Interviewer: What surface does the binder cover on this target, a cystatin domain-containing protein from Anopheles?

Designer: A stretch of beta strands with neighbouring loops and helices. Every structure and binding effect here comes from computation rather than experiment.

Interviewer: The target sequence is: MAEEQQKEELCGGVQAEDDLQNPEHDKRITTALATTDGHAGKSYKMHSVTKQVVAGMKYVYIISFESDDSDQKYMISVWERPWLKDPAEAQIITFKEYTPNE

The starting nanobody is: QVQLVESGGGLVQPGGSLRLSCAASGITDDDYMLGWYRQAPGKQRELVARSRYNGKTIYADSVKGRFTISRDNDKSTVYLQMNSLKPEDTAVYYCNIIDVDDYGGTITESWGQGTQVTVSS

Here is the predicted structure of the unmutated complex.
């Protein structure tokens, strides 16, 4: 059992982010899309954001593309450790299709 | 739990080639980020190459054009092809897997034990 399990969930709590207008989220999503094969620069709708304190901060975004006729959702995970000098280590990004019940 | 075993290191002359392998066990899907790092004596460990799932591959500037990372998902193995080797490539090379759990989980980072590469006349 974690010795200092706190009300604030210092090591593992996932928290919903209500401010989807925070420009830092658009910066992260734009950067993530630039690392993909074929989604760079697409307009998107941000459906949800969660954040989680880890070694650094982990953000998970659920988005859809405004250009798509389908309701396909995508998941972007961004793990930030801003104290690292190498940008490729300071921000680790994944991108995948998202199906809510799986 | 994920376990990683590197192989393929050795002694090679400048200009030579080596192919490193990293065999992974305990992987449940192909959604891991796989990378190679190296550490020379007295220096900090540095990223050499990272293969991103559904994304671009990243190489350190010092190895671009000489090193190639690749994956064989059927064998759960990642490779580092190292061509035109130089004495400054001498280091212990480590394989690394990062699993970014989608919801509520932790980030899992696993390392192999390393394989020595020595480039010397």
């Amino acid at each position: 059992m974690a010795e200092e399990q706190q009300k604030e969930e210092l090591c593992g709590g996932v928290q919903a982010e209500d401010d989807l207008q925070n420009p830092e989220h658009d910066k992260r999503i734009t950067t993530a899309l630039a690392t993909t094969d074929g989604h760079a620069g697409k307009s998107y709708k941000m459906h949800s954001v969660t954040k989680q304190v880890v070694a650094g901060m982990k953000y998970v975004y659920i988005i859809s593309f405004e250009s798509d006729d389908s309701d396909q959702k995508y998941m972007i995970s961004v793990w930030e450790r801003p104290w690292l000098k190498d940008p490729a280590e300071a921000q680790i990004i994944t991108f995948k299709e998202y199906t809510p019940n799986e | 739990q994920v376990q990683l075993v590197e192989s393929g290191g050795g002694l090679v002359q400048p200009g030579g080639s080596l192919r490193l392998s990293c065999a992974a066990s305990g992987i449940t899907d192909d959604d891991y980020m796989l990378g190679w790092y190296r550490q020379a004596p007295g220096k900090q460990r540095e990223l050499v190459a990272r293969s991103r799932y559904n994304g671009k591959t990243i190489y350190a500037d010092s190895v671009k054009g000489r090193f190639t990372i690749s994956r064989d998902n059927d064998k759960s193995t990642v490779y580092l092809q190292m061509n035109s080797l130089k004495p400054e490539d001498t280091a212990v090379y480590y394989c690394n897997i990062i699993d970014v759990d989608d919801y509520g989980g932790t980030i899992t980072e696993s390392w192999g034990q390393g394989t020595q590469v020595t480039v010397s006349s």

Designer: Numbering is sequential along each chain, not by an antibody scheme. The starting design has no reliably predicted pose.

Interviewer: Would mutating the binder's Gly104 to Arg, in CDR3, be expected to raise or lower binding?

Designer: Lower it, most likely. Neither version docks convincingly, so contacts cannot explain why.

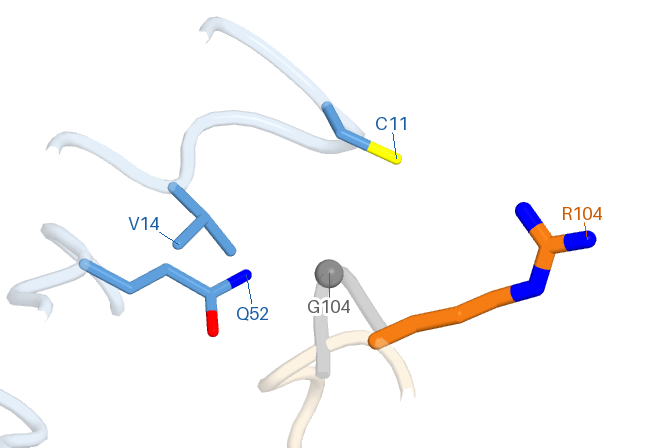
Gly104 to Arg near target Cys11, Val14 and Gln52, with old side chains gray, new ones orange and target residues blue. These views use one predicted model apiece and draw its polar contacts as dashes; a bond that most other predictions lack is treated as absent in the text.

Interviewer: Is the neighbouring Gly105 to Asp variant expected to keep, gain or lose binding?

Designer: Likely to lose it. Aspartate adds charge and restricts the backbone, but without a dependable pose the cause is unclear.

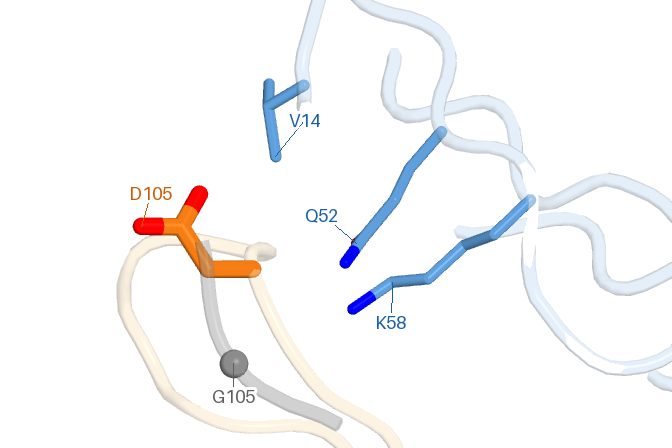
Gly105 to Asp near target Val14, Gln52 and Lys58.

Interviewer: Weaker or stronger: the binder with Ile58 to Met, in CDR2?

Designer: Predicted weaker. The placement remains too uncertain to interpret, and the starting design stays.

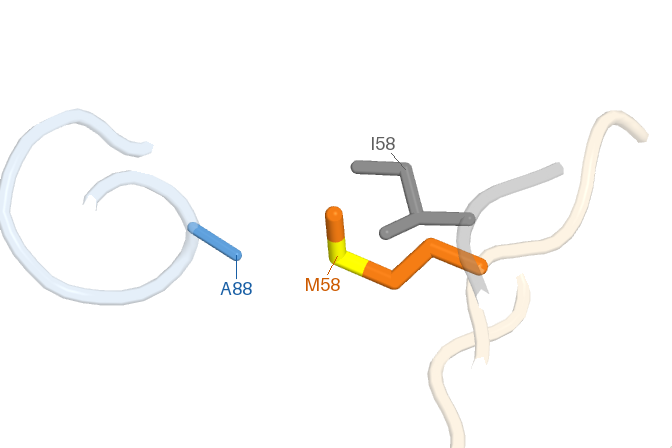
Ile58 to Met near target Ala88.

Interviewer: True or false: Asn54 to Arg, in CDR2, weakens predicted binding.

Designer: False; it is about the same, so the mutation is not kept. A pose does emerge, with Arg54 forming a salt bridge to target Glu97 and a backbone hydrogen bond to target Asp37.

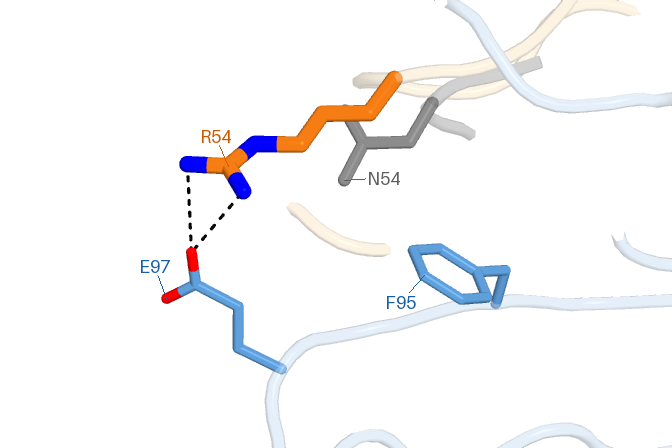
Asn54 to Arg near target Phe95 and Glu97.

Interviewer: Would Asn54 to Arg together with Val100 to Ile, in CDR3, be expected to raise or lower binding?

Designer: Raise it, most likely, making this the best design so far. Arg54 again pairs with target Glu97, while Ile100 rests against target Ser77 and Thr94. Since arginine alone changes little, isoleucine's extra carbon probably helps by filling space over the strands.

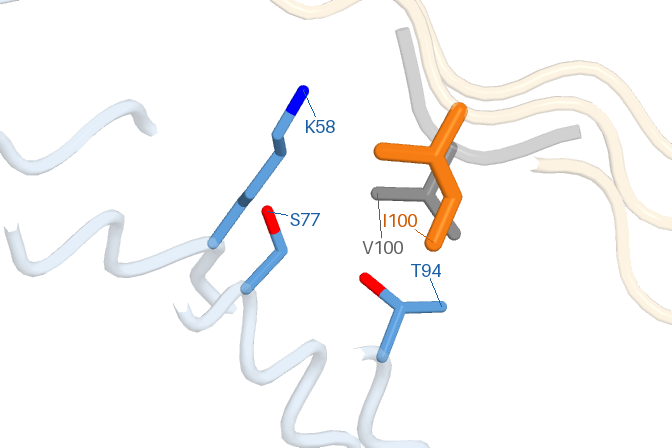
Val100 to Ile near target Lys58, Ser77 and Thr94.

Interviewer: Is the Met33 to Tyr variant, in CDR1, expected to keep, gain or lose binding?

Designer: Likely to lose it. Methionine lies against target Ile92 and Thr94; with tyrosine the pose becomes uncertain. The ring may be too bulky there.

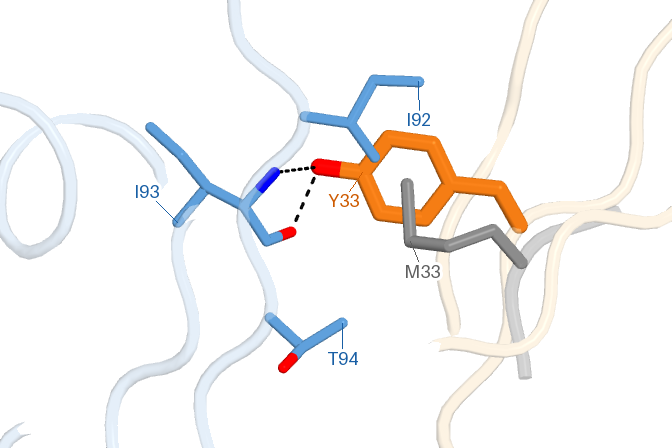
Met33 to Tyr near target Ile92, Ile93 and Thr94.

Interviewer: Weaker or stronger: Gly55 to Leu, in CDR2?

Designer: Predicted stronger, and it is kept. Glycine only grazes the target, whereas leucine nestles against target Thr36, Ile93, Thr94 and Phe95, plausibly burying nonpolar surface. Binder Lys56 and Gly104 also gain hydrogen bonds, though Arg52 and Ile98 lose some packing.

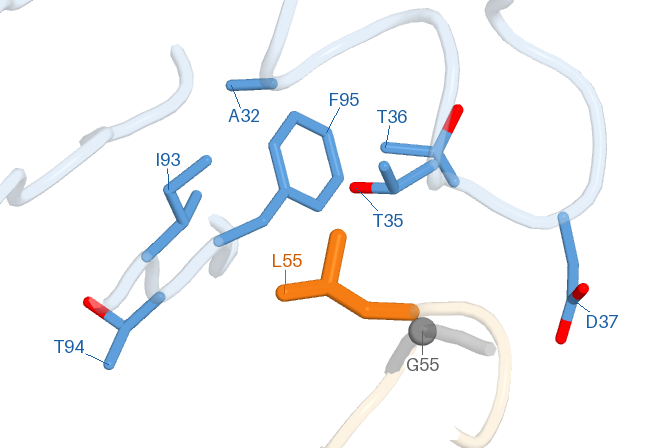
Gly55 to Leu near target Thr36, Ile93, Thr94 and Phe95.

Interviewer: True or false: with Ile107 to Phe, in CDR3, predicted binding falls below the best design so far.

Designer: True, and by a lot. Isoleucine touches target Val54, Lys58 and Trp79; phenylalanine keeps Val54 and Trp79. Binder Gly104 loses its hydrogen bond to target Gln52, and binder Leu47 and Arg50 lose packing, suggesting that the large ring shifts the nanobody.

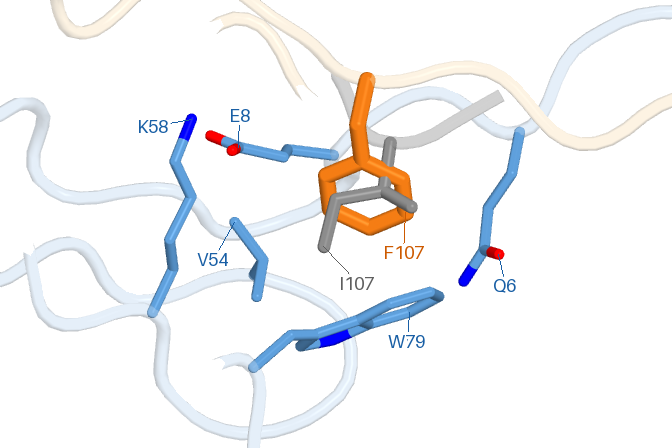
Ile107 to Phe near target Val54, Lys58 and Trp79.

Interviewer: Would Lys56 to His, in CDR2, with Ile107 to Pro be predicted to raise or lower binding?

Designer: Raise it, most likely, and both carry forward. Histidine retains lysine's contacts with target Thr35 and trades a hydrogen bond to Ala34 for bonds to Thr36 and Asp37. Proline still touches target Val54 and Trp79 and may stiffen CDR3, while binder Glu109 gains a salt bridge to target Arg81. Neither mutation can be credited alone.

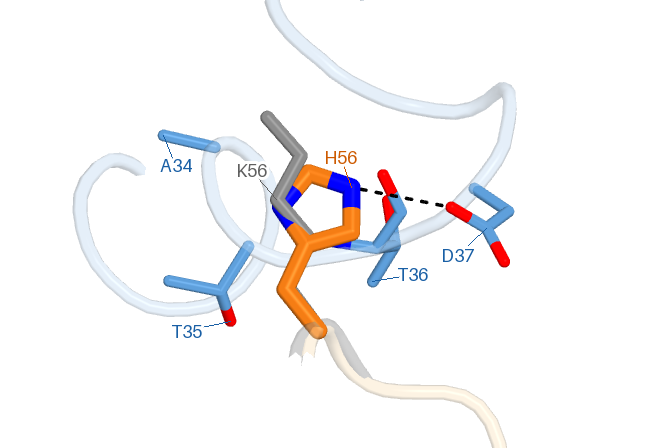
Lys56 to His near target Ala34, Thr35, Thr36 and Asp37.

Interviewer: Is the variant with Arg52 to Tyr, in CDR2, and Pro107 to Leu expected to keep, gain or lose binding?

Designer: Likely to lose a great deal. Tyrosine reaches target Thr94 and Phe95, beyond arginine's faint contacts, but binder Met33 and Leu55 respectively lose their hold on those residues, perhaps crowded out. Leu107 keeps target Trp79 but loses Val54. Either mutation could be responsible.

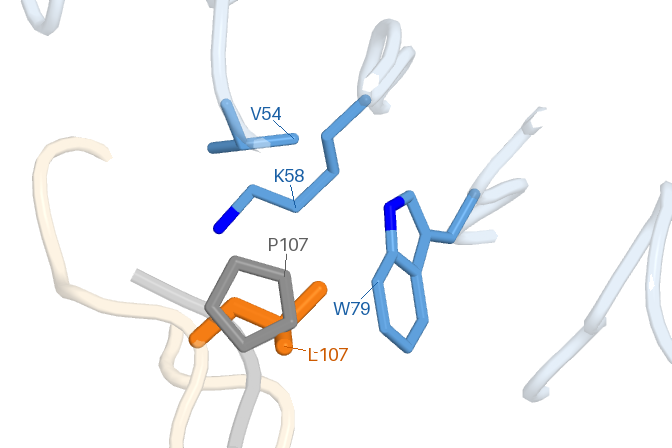
Pro107 to Leu near target Val54, Lys58 and Trp79.

Interviewer: Weaker or stronger: Glu109 to Asn, in CDR3?

Designer: Much weaker, by prediction. Glutamate pairs with target Arg81 despite the like charge of target Glu89 nearby; shorter, neutral asparagine hardly reaches Arg81. Binder Arg54's salt bridge and some Leu55 packing also go, so this charge pair may steady the whole pose.

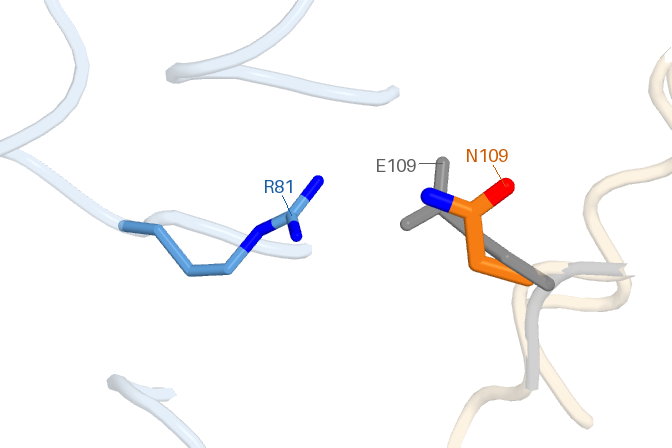
Glu109 to Asn near target Arg81.

Interviewer: True or false: Leu55 to Tyr with Ile100 to Val weakens predicted binding.

Designer: True, sharply. Tyrosine hydrogen-bonds to target Phe95's backbone but gives up leucine's contacts with Thr36, Ile93 and Thr94. Valine touches target Lys58 and Ile92 but loses Trp79. The salt bridges from binder Arg50 and Arg54 also break. The blame cannot be divided between the mutations.

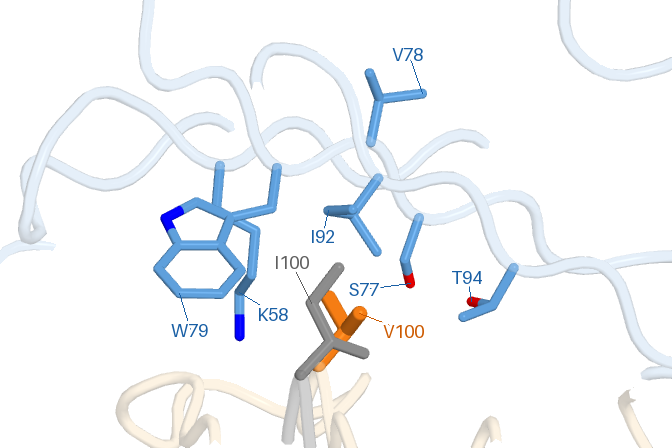
Ile100 to Val near target Lys58, Ser77, Trp79, Ile92 and Thr94.

Interviewer: Would Asp101 to Val, in CDR3, be expected to raise or lower binding?

Designer: Lower it, most likely. The backbone hydrogen bond to target Lys58 survives, but binder Asp102 loses its contacts with target Ser77, Thr94 and Lys96. Aspartate may help by shaping the loop for its neighbour.

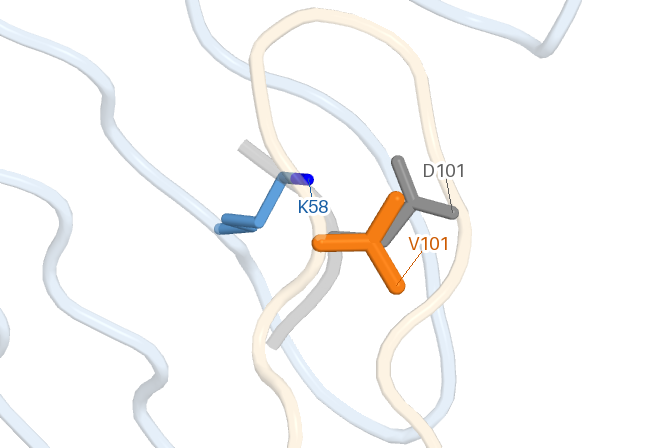
Asp101 to Val near target Lys58.

Interviewer: Is the variant with Arg50 to Val, in CDR2, and Gly105 to Phe expected to keep, gain or lose binding?

Designer: Likely to lose heavily. Arginine hydrogen-bonds to target Ala88's backbone and pairs with Glu89; valine makes no lasting contact. Phe105 retains glycine's backbone bond to target Lys58, but binder Asp101 loses its own. Both mutations may contribute.

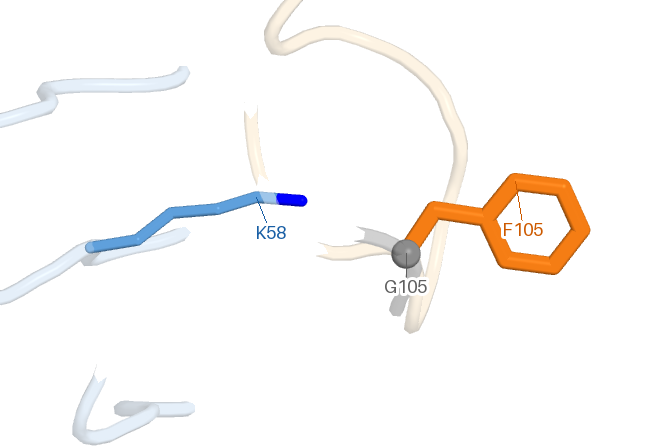
Gly105 to Phe near target Lys58.

Interviewer: Weaker or stronger: Arg50 to Asn alone?

Designer: Predicted weaker. Asparagine also loses target Ala88 and Glu89, and binder Tyr37's hydrogen bond to Glu89 goes, although binder Arg45 picks up a salt bridge there. Position 50 seems to need arginine's reach and charge.

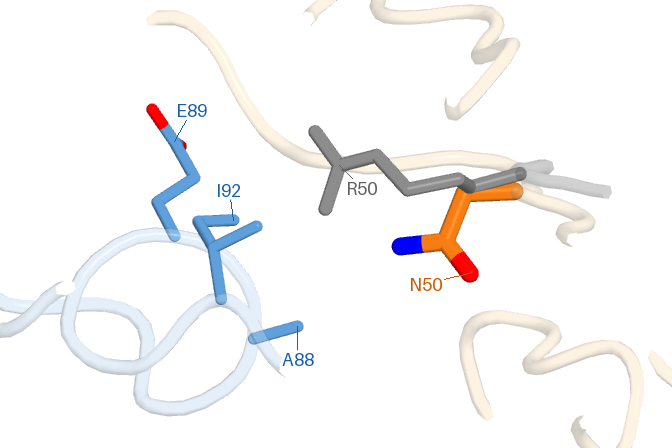
Arg50 to Asn near target Ala88, Glu89 and Ile92.

Interviewer: True or false: Met33 to Pro weakens predicted binding.

Designer: False; it improves, and proline is kept. It touches target Thr94 but no longer Ile92. Binder Tyr53 gains packing against target Lys96, while binder Asp102 loses a hydrogen bond to Thr94. The contacts do not clearly explain the gain; a compact, rigid residue may settle CDR1.

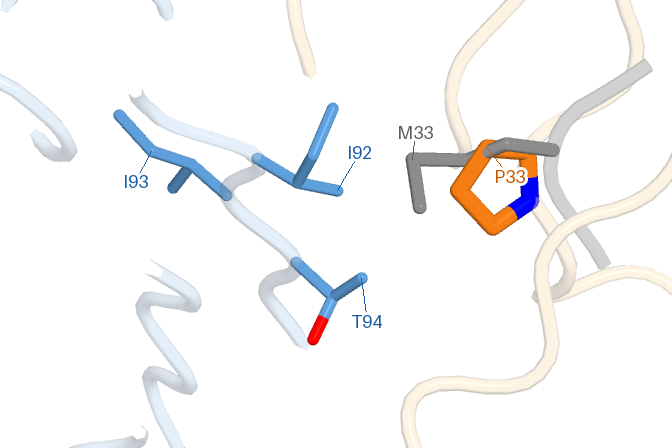
Met33 to Pro near target Ile92, Ile93 and Thr94.

Interviewer: Which design is best overall?

Designer: That last variant, carrying Pro33, Arg54, Leu55, His56, Ile100 and Pro107. It has a confidently modelled interface and far better predicted binding than the start.

Its sequence is: QVQLVESGGGLVQPGGSLRLSCAASGITDDDYPLGWYRQAPGKQRELVARSRYRLHTIYADSVKGRFTISRDNDKSTVYLQMNSLKPEDTAVYYCNIIDIDDYGGTPTESWGQGTQVTVSS

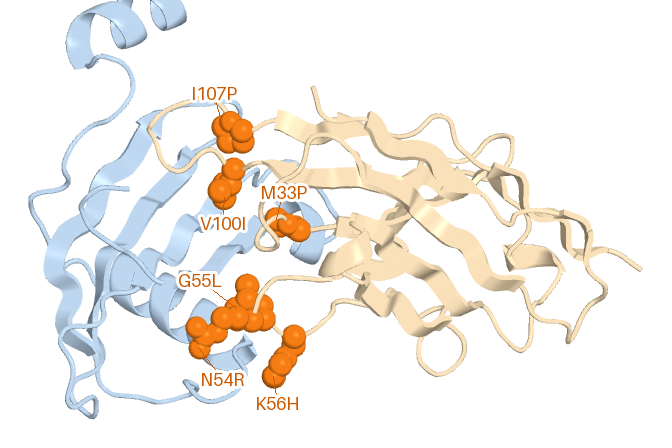
The final complex, with the target pale blue, the binder pale orange and side chains that differ from the start as orange spheres.

Interviewer: What does this target want from a binder?

Designer: The predictions favor moderately sized nonpolar side chains over the strands: Leu55 against target Ile93 and Phe95, Ile100 against target Ser77, Trp79 and Thr94, and compact prolines at 33 and 107. Around them they favor complementary charges, with binder Arg50, Arg54 and Glu109 meeting target Glu89, Glu97 and Arg81 respectively, and binder Asp31 and Asp102 meeting target Lys96. His56 supplies hydrogen bonds around target Thr35 to Asp37, while the CDR3 backbone bonds to target Gln52 and Lys58.

They disfavor bulky aromatic rings at binder positions 33 and 107, and possibly at 52 and 55, where rings appear only in paired mutations. They also argue against removing the charge at 50, 101 or 109 and, more tentatively, against replacing Gly104 or Gly105.